Designing a minibinder against a HEPN domain protein

A tyrosine projects from a helix in the middle of the binding site on this target, a HEPN domain-containing protein from Gammaproteobacteria. Nonpolar side chains lie beside it, with charged and polar residues toward the edges. All structures and binding effects described here are predictions, and none was measured.

Target sequence: MSEYNLEFAEAMAESSALILRSDSLPDEAQRAALYTALVACEVALKYVLSEAGVSVPKTHDLSRLVNLVSNCSIEREISRGVIKRVPASCVRGIKAADEYSDATLGKLLEAEELGASKFPNEIRYGHTLTHFPASVMQRASVRLISWVKTYAPSVQA

Starting binder, 65 residues: MTIEELLDKFHDDFMSYVRIVVKYAEEGAPNDPEEKEFAYRFIARLFKDHLAGNRALRELLEELQ

Computed backbone of the complex, before any changes:
Amino acid sequence: MSEYNLEFAEAMAESSALILRSDSLPDEAQRAALYTALVACEVALKYVLSEAGVSVPKTHDLSRLVNLVSNCSIEREISRGVIKRVPASCVRGIKAADEYSDATLGKLLEAEELGASKFPNEIRYGHTLTHFPASVMQRASVRLISWVKTYAPSVQA
Amino acid sequence: MTIEELLDKFHDDFMSYVRIVVKYAEEGAPNDPEEKEFAYRFIARLFKDHLAGNRALRELLEELQ
């Protein structure tokens, strides 16, 4: 079984949601929910790279993983019955939360102040999400997984 | 081995354990939503404990430098 599978990413995204439901406000719950959501994102991005035939780097750096995915291509239906191969960089534009107009996957996963690119150090950056609750990252993980389910079957380096 | 490399290994070892628990939850509770919910709550607790341990480990390693 591949280390990078969507079932595991989904389990991590679900674990993040459970953490948020069980402990609404403690700082540790927010950090743990953030951490599990970031693990879900890492696994989903590595899954895309594996499906594209790209050598998956041994890194926790989400910004690097987003860049590598962005350089891949996917097939998108641009109008009824018309499929075009386009850059996967559109992953950056996925909106994670409707109530936060600037909460796109690119901004969330590539933000240096979040510590998202350097596990396990995001404990130090738990406060960098003061503009976004951890639930925003949990929703980002869900929407990334959905995007991956849609486009990983056609992804190419 | 740097502190960052050791912390990365601690993360990777923890994730290997989590993958086993997830596999158990998926195989042990395919038709029991209450048992599946319990397994994921257990995983959520493991992550909370992991972050506390990770902080303690980092503080210890920085003191040794």

The binder began with two helices against the site. The first met target Phe8, Met12, Tyr35 and His60, while the second crossed Leu18, Ile19, Ala32 and Tyr35. Each mutant carried one change to the binder and was compared with the incumbent, the best design up to that point.

1. Following Asp8→Phe, the complex was predicted to be less stable. Binder Asp8, in the first helix, had rested against target His60, but the mutant could not be placed reliably on the target. A bulky, nonpolar ring may have been a poor substitute for a small carboxylate beside this loop histidine.

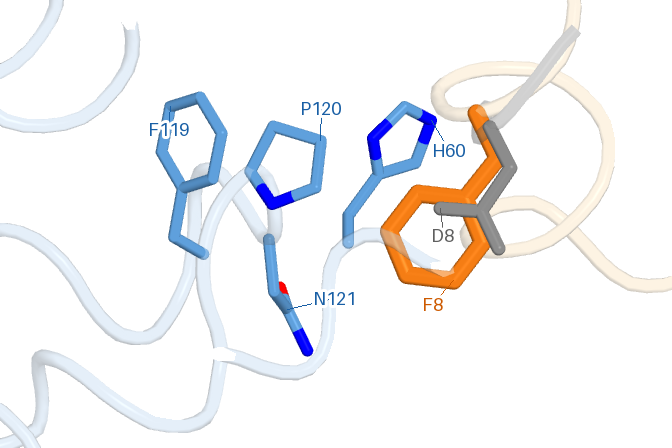
Asp8→Phe near target His60, Phe119, Pro120 and Asn121, with the old side chain gray, the new one orange and target residues blue. These views use one predicted model apiece and draw its polar contacts as dashes; the text follows the consensus of the predictions, so the two can differ.

2. The Val18→Tyr mutant underperformed the incumbent in predicted binding. Binder Val18, also in the first helix, had fitted against target Phe8 and Met12. With tyrosine, no dependable binding arrangement emerged, perhaps because a nonpolar patch that suited valine had no room for a long ring with a polar tip.

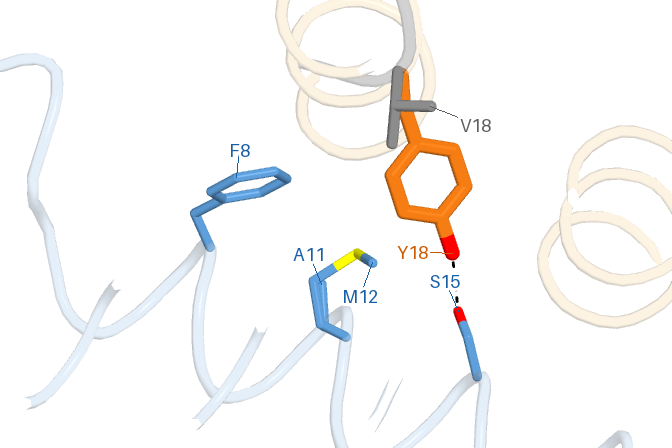
Val18→Tyr with target Phe8, Ala11, Met12 and Ser15.

3. Asp8→Glu was evaluated for its computed effect on binding, and the call was unfavorable. The change kept the negative charge beside target His60 and added only a methylene group, yet the binder's position became uncertain. Charge alone was apparently not enough, and the short reach of aspartate may have mattered too.

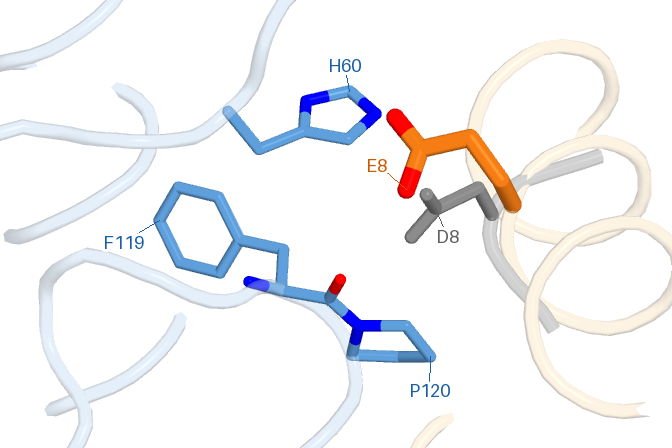
Asp8→Glu, overlaid on the incumbent's pose, with target His60, Phe119 and Pro120.

4. Of the incumbent and the Phe47→Tyr mutant, the better predicted binder was the incumbent. Binder Phe47, in the second helix, had lain against target Met12, Tyr35 and Thr36. The mutant gave no trustworthy model of the complex. Its added hydroxyl may have crowded this largely nonpolar surface or been buried without a partner.

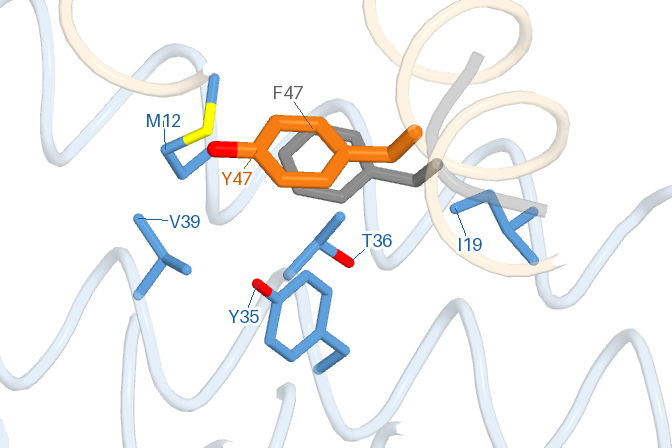
Phe47→Tyr with target Met12, Ile19, Tyr35, Thr36 and Val39.

5. With Ala44→Thr, the binder was expected to engage the target less readily. Binder Ala44 had touched target Ile19 from the second helix, and the mutant's placement was unresolved. Threonine is larger, branches close to the backbone and favors helices less than alanine, any of which could have disturbed a close fit.

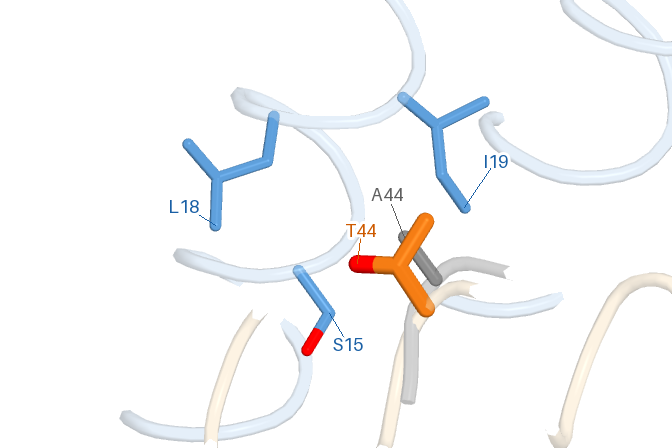
Ala44→Thr with target Ser15, Leu18 and Ile19.

6. Set against Met15→His, the incumbent remained the better binder in the prediction. Binder Met15 had reached from the first helix to target Phe8 and Val39, whereas the histidine mutant found no well-defined position. A flexible, nonpolar chain can mold itself to such neighbors, and a rigid, polar ring probably could not.

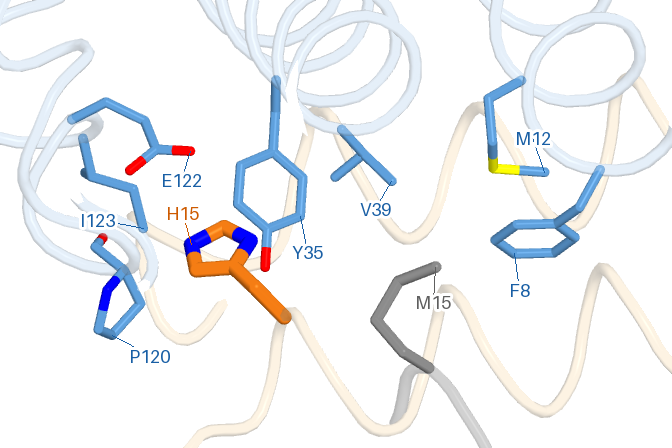
Met15→His, overlaid on the incumbent's pose, with target Phe8, Met12, Tyr35, Val39 and Pro120.

7. Following His11→Tyr, the modelled complex was less stable. Binder His11, in the first helix, had hydrogen-bonded to target Tyr35 and nestled against both that residue and His60. The mutant could not be docked with confidence. Tyrosine is also aromatic, but its hydroxyl lies farther out than the histidine nitrogens, plausibly too far to preserve the bond.

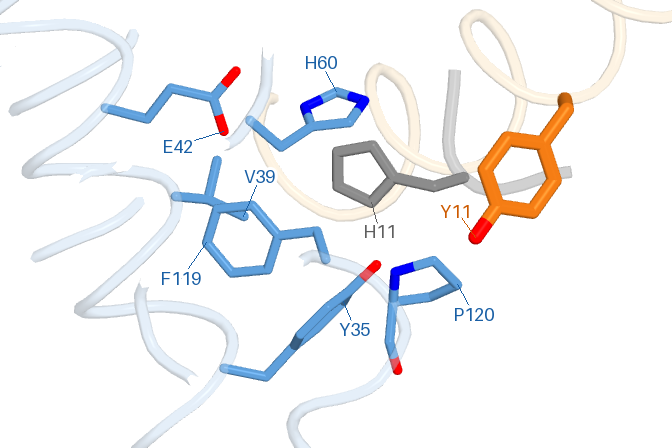
His11→Tyr, overlaid on the incumbent's pose, with target Tyr35, Val39, Glu42 and His60.

8. The Asp8→Lys mutant fell short of the incumbent in computed binding. A long, positive side chain replaced the short acid next to target His60, and again no reliable arrangement was found. Aromatic, longer acidic and basic replacements had now all fared worse, suggesting that both the size and the charge of aspartate suited this spot.

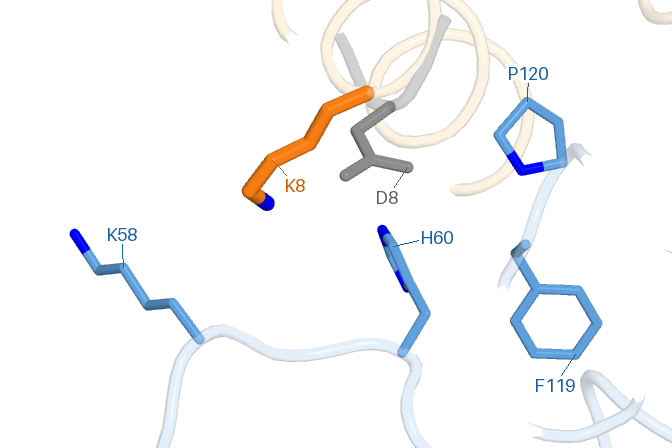
Asp8→Lys, overlaid on the incumbent's pose, with target Lys58, His60, Phe119 and Pro120.

9. Asn54→Glu was assessed next, and its predicted effect on binding was unfavorable. Binder Asn54, in the second helix, had made no persistent contact with the target, and the mutant's position was left in doubt. The contacts did not explain this result, although a nearby target arginine, Arg124, evidently did not guarantee a benefit from an acid.

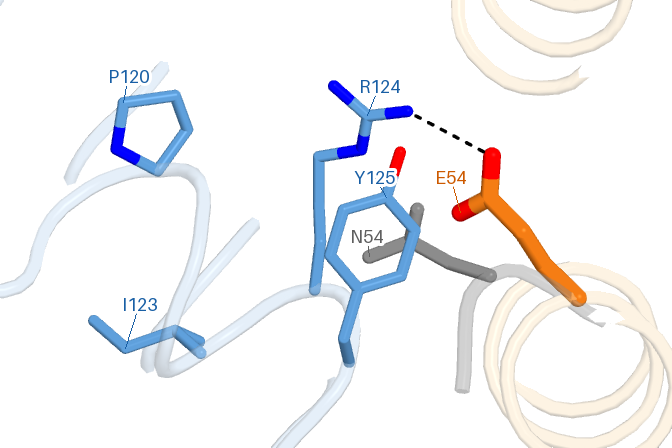
Asn54→Glu with target Pro120, Ile123, Arg124 and Tyr125.

10. Between the incumbent and the Arg19→His mutant, the prediction favored the incumbent. Binder Arg19, in the first helix, had lain along target Phe8 and donated a hydrogen bond to the backbone of Glu3. The mutant yielded no convincing complex, possibly because histidine was too short to do both jobs.

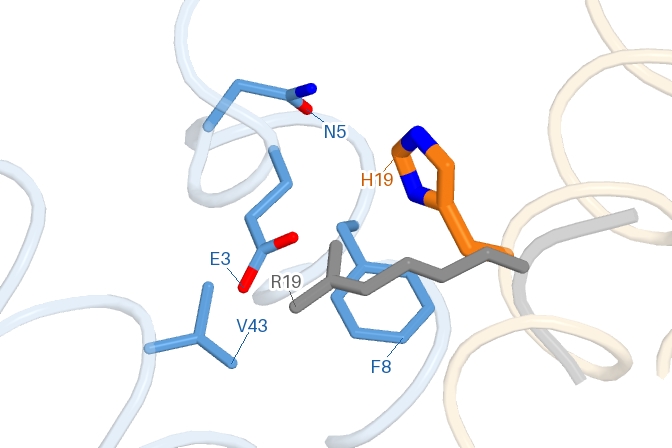
Arg19→His with target Glu3, Asn5, Phe8 and Val43.

11. Carrying Val22→Asp, the binder was predicted to bind less readily. Binder Val22, farther along the first helix, had covered target Phe8 and Ala11, but no clear placement survived the change. Pressing a carboxylate against nonpolar groups strips it of water without compensation, a likely penalty here.

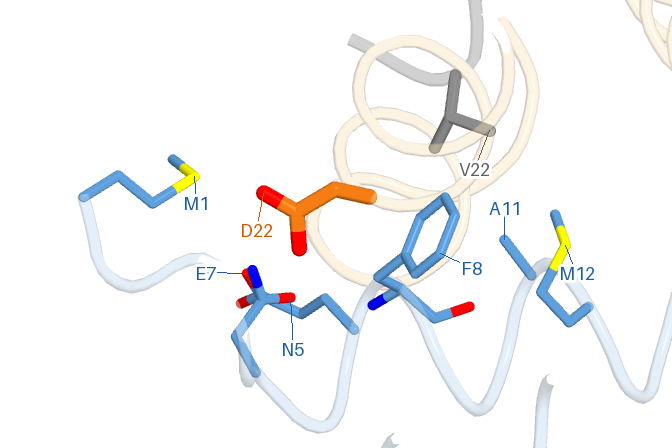
Val22→Asp, overlaid on the incumbent's pose, with target Glu7, Phe8, Ala11 and Met12.

12. With Phe47→Leu, the incumbent was outperformed in predicted binding. Leucine kept the contact with target Met12 and exchanged those with Tyr35 and Thr36 for one with Ile19. Elsewhere, binder Asp8 gained a hydrogen bond to target Tyr125, binder His11 reached Arg124, and binder Ala44 met Leu18. Binder Asp12 lost its hydrogen bond to target His60, and binder Met15 left Phe8 and Val39. Taken with the tyrosine result, this suggested that a smaller nonpolar side chain let the helices settle differently. The mutant became the incumbent.

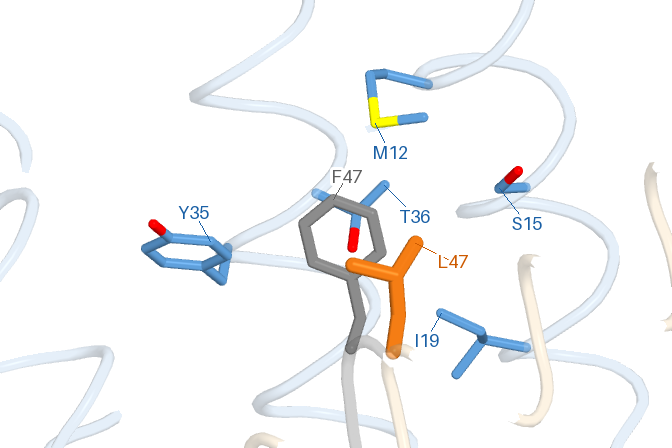
Phe47→Leu with target Met12, Ser15, Ile19, Tyr35 and Thr36.

13. Following Asp8→Phe, now made alongside Leu47, the complex was predicted to be far less stable. In this incumbent, binder Asp8 formed a salt bridge with target Arg124 and a hydrogen bond with Tyr125. Phenylalanine could supply neither, which may explain the size of the setback, and the mutant had no dependable position on the target.

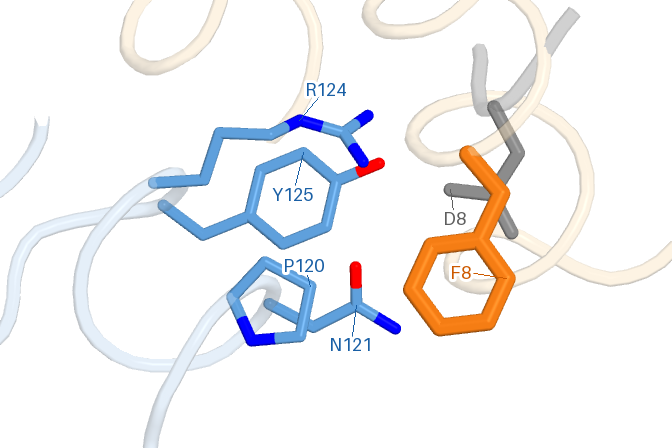
Asp8→Phe, overlaid on the incumbent's pose, with target Pro120, Asn121, Arg124 and Tyr125.

14. The Arg55→Phe mutant underperformed the incumbent by a wide margin in modelled binding. Binder Arg55, in the second helix, had formed a salt bridge with target Glu28 while lying against Arg31, Tyr125 and Gly126. The mutant could not be positioned reliably. A rigid, uncharged ring probably replaced neither the charge pairing nor the flexible reach of arginine.

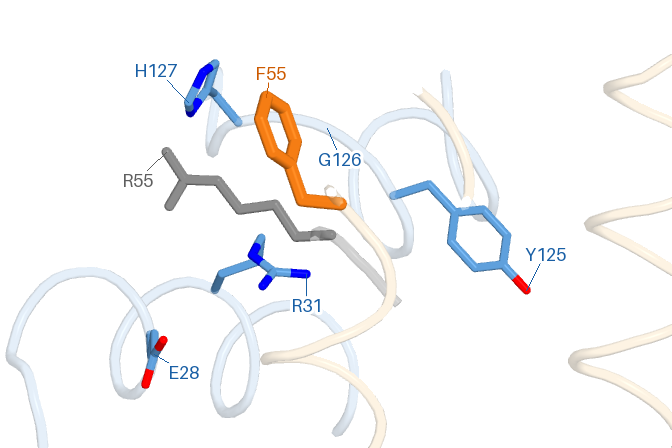
Arg55→Phe with target Glu28, Arg31, Tyr125 and Gly126.

15. Leu51→Val was evaluated for its effect on binding, and the computed verdict was favorable. Binder Leu51, in the second helix, had contacted target Ala32, Tyr35 and Arg124, with a backbone hydrogen bond to Arg31. Valine instead sat against Arg31, Ala32 and Tyr35. Binder Met15 recovered target Phe8 and Val39 and also reached Tyr35. Meanwhile, hydrogen bonds from binder Asp8 to target Tyr125 and from binder Lys48 to the Ser24 backbone disappeared, as did the contact of binder Ala52 with Glu28. The shorter side chain may have allowed nonpolar packing that outweighed these losses. The new incumbent carried Phe47→Leu + Leu51→Val.

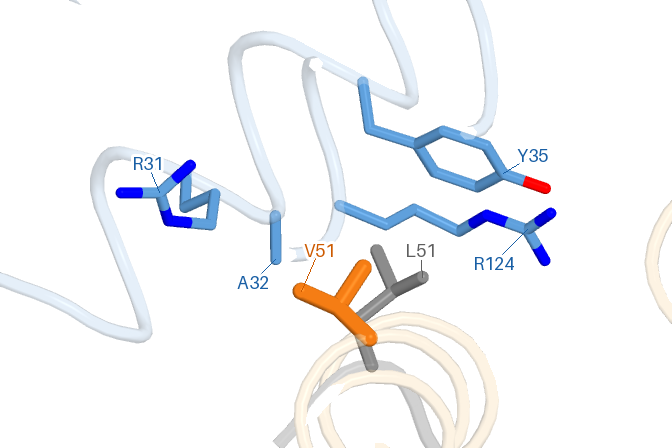
Leu51→Val with target Arg31, Ala32, Tyr35 and Arg124.

16. Of the incumbent and the Arg19→Tyr mutant, the stronger expected binder was the incumbent. Like arginine, tyrosine touched target Glu3 and Phe8, but it lacked the hydrogen bond to the Glu3 backbone. A salt bridge gained between binder Arg55 and target Glu28 did not make up the difference. With histidine also having fared worse, arginine's long reach to that backbone appeared to matter.

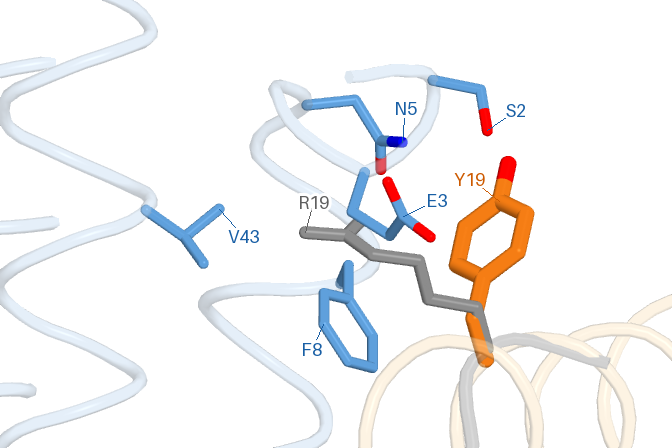
Arg19→Tyr with target Glu3, Asn5, Phe8 and Val43.

17. With Asn54→Thr, the binder was predicted to bind far more readily. Binder Asn54 had only grazed target Arg124 and Tyr125, whereas threonine pressed against both and hydrogen-bonded to Arg124. Its hydroxyl and methyl groups offer polar and nonpolar contact close to the backbone. That compact combination may have fitted where the longer glutamate, tried in an earlier background, had not. The change was kept.

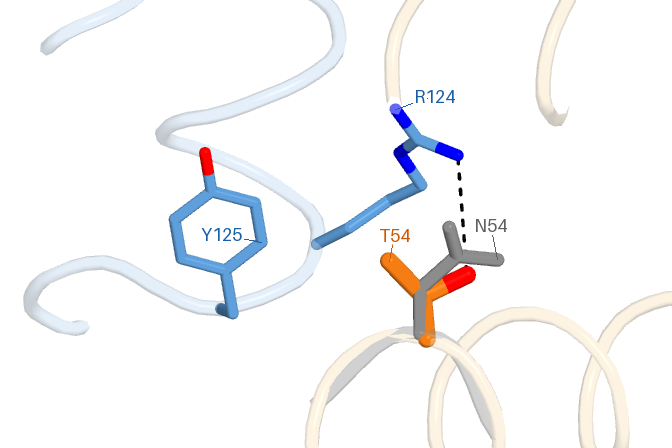
Asn54→Thr with target Arg124 and Tyr125.

The best design overall was therefore Phe47→Leu + Leu51→Val + Asn54→Thr. Its predicted binding was far better than that of the starting binder, and its interface was modelled with confidence.

Final binder: MTIEELLDKFHDDFMSYVRIVVKYAEEGAPNDPEEKEFAYRFIARLLKDHVAGTRALRELLEELQ

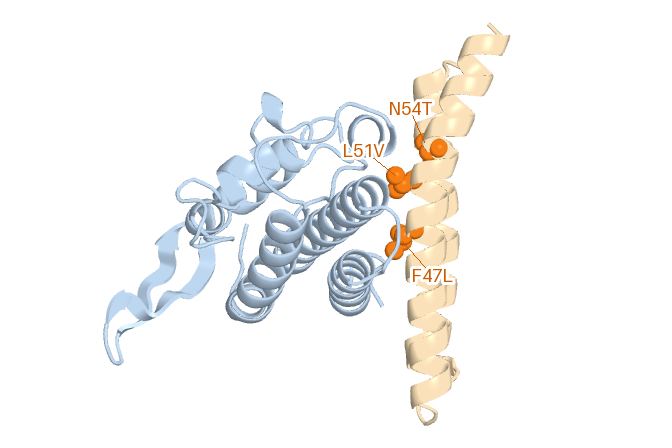
The whole final complex, with the target pale blue, the binder pale orange and the side chains that differ from the start as orange spheres.

On this target, the predictions favored a nonpolar core with precisely placed polar contacts around it. Target Tyr35 was the hub, hydrogen-bonded by binder His11 and His50 and surrounded by binder Met15, Leu47 and Val51. The patch formed by target Phe8, Ala11 and Met12 suited the binder's nonpolar Met15, Val18 and Val22. Along the binder's second helix, modest side chains did best: alanine at 44, leucine at 47 and valine at 51.

At the edges, the predictions favored arginine at binder position 19 to reach the target Glu3 backbone, and threonine at 54 to engage target Arg124 and Tyr125. They also favored keeping binder Arg55, which ended against target Tyr125, and Asp8, although the latter was not among the final contacts. They disfavored polar or charged replacements in the nonpolar core, glutamate at 54, and every aromatic side chain introduced, whether at position 8, 11, 15, 18, 19, 47 or 55.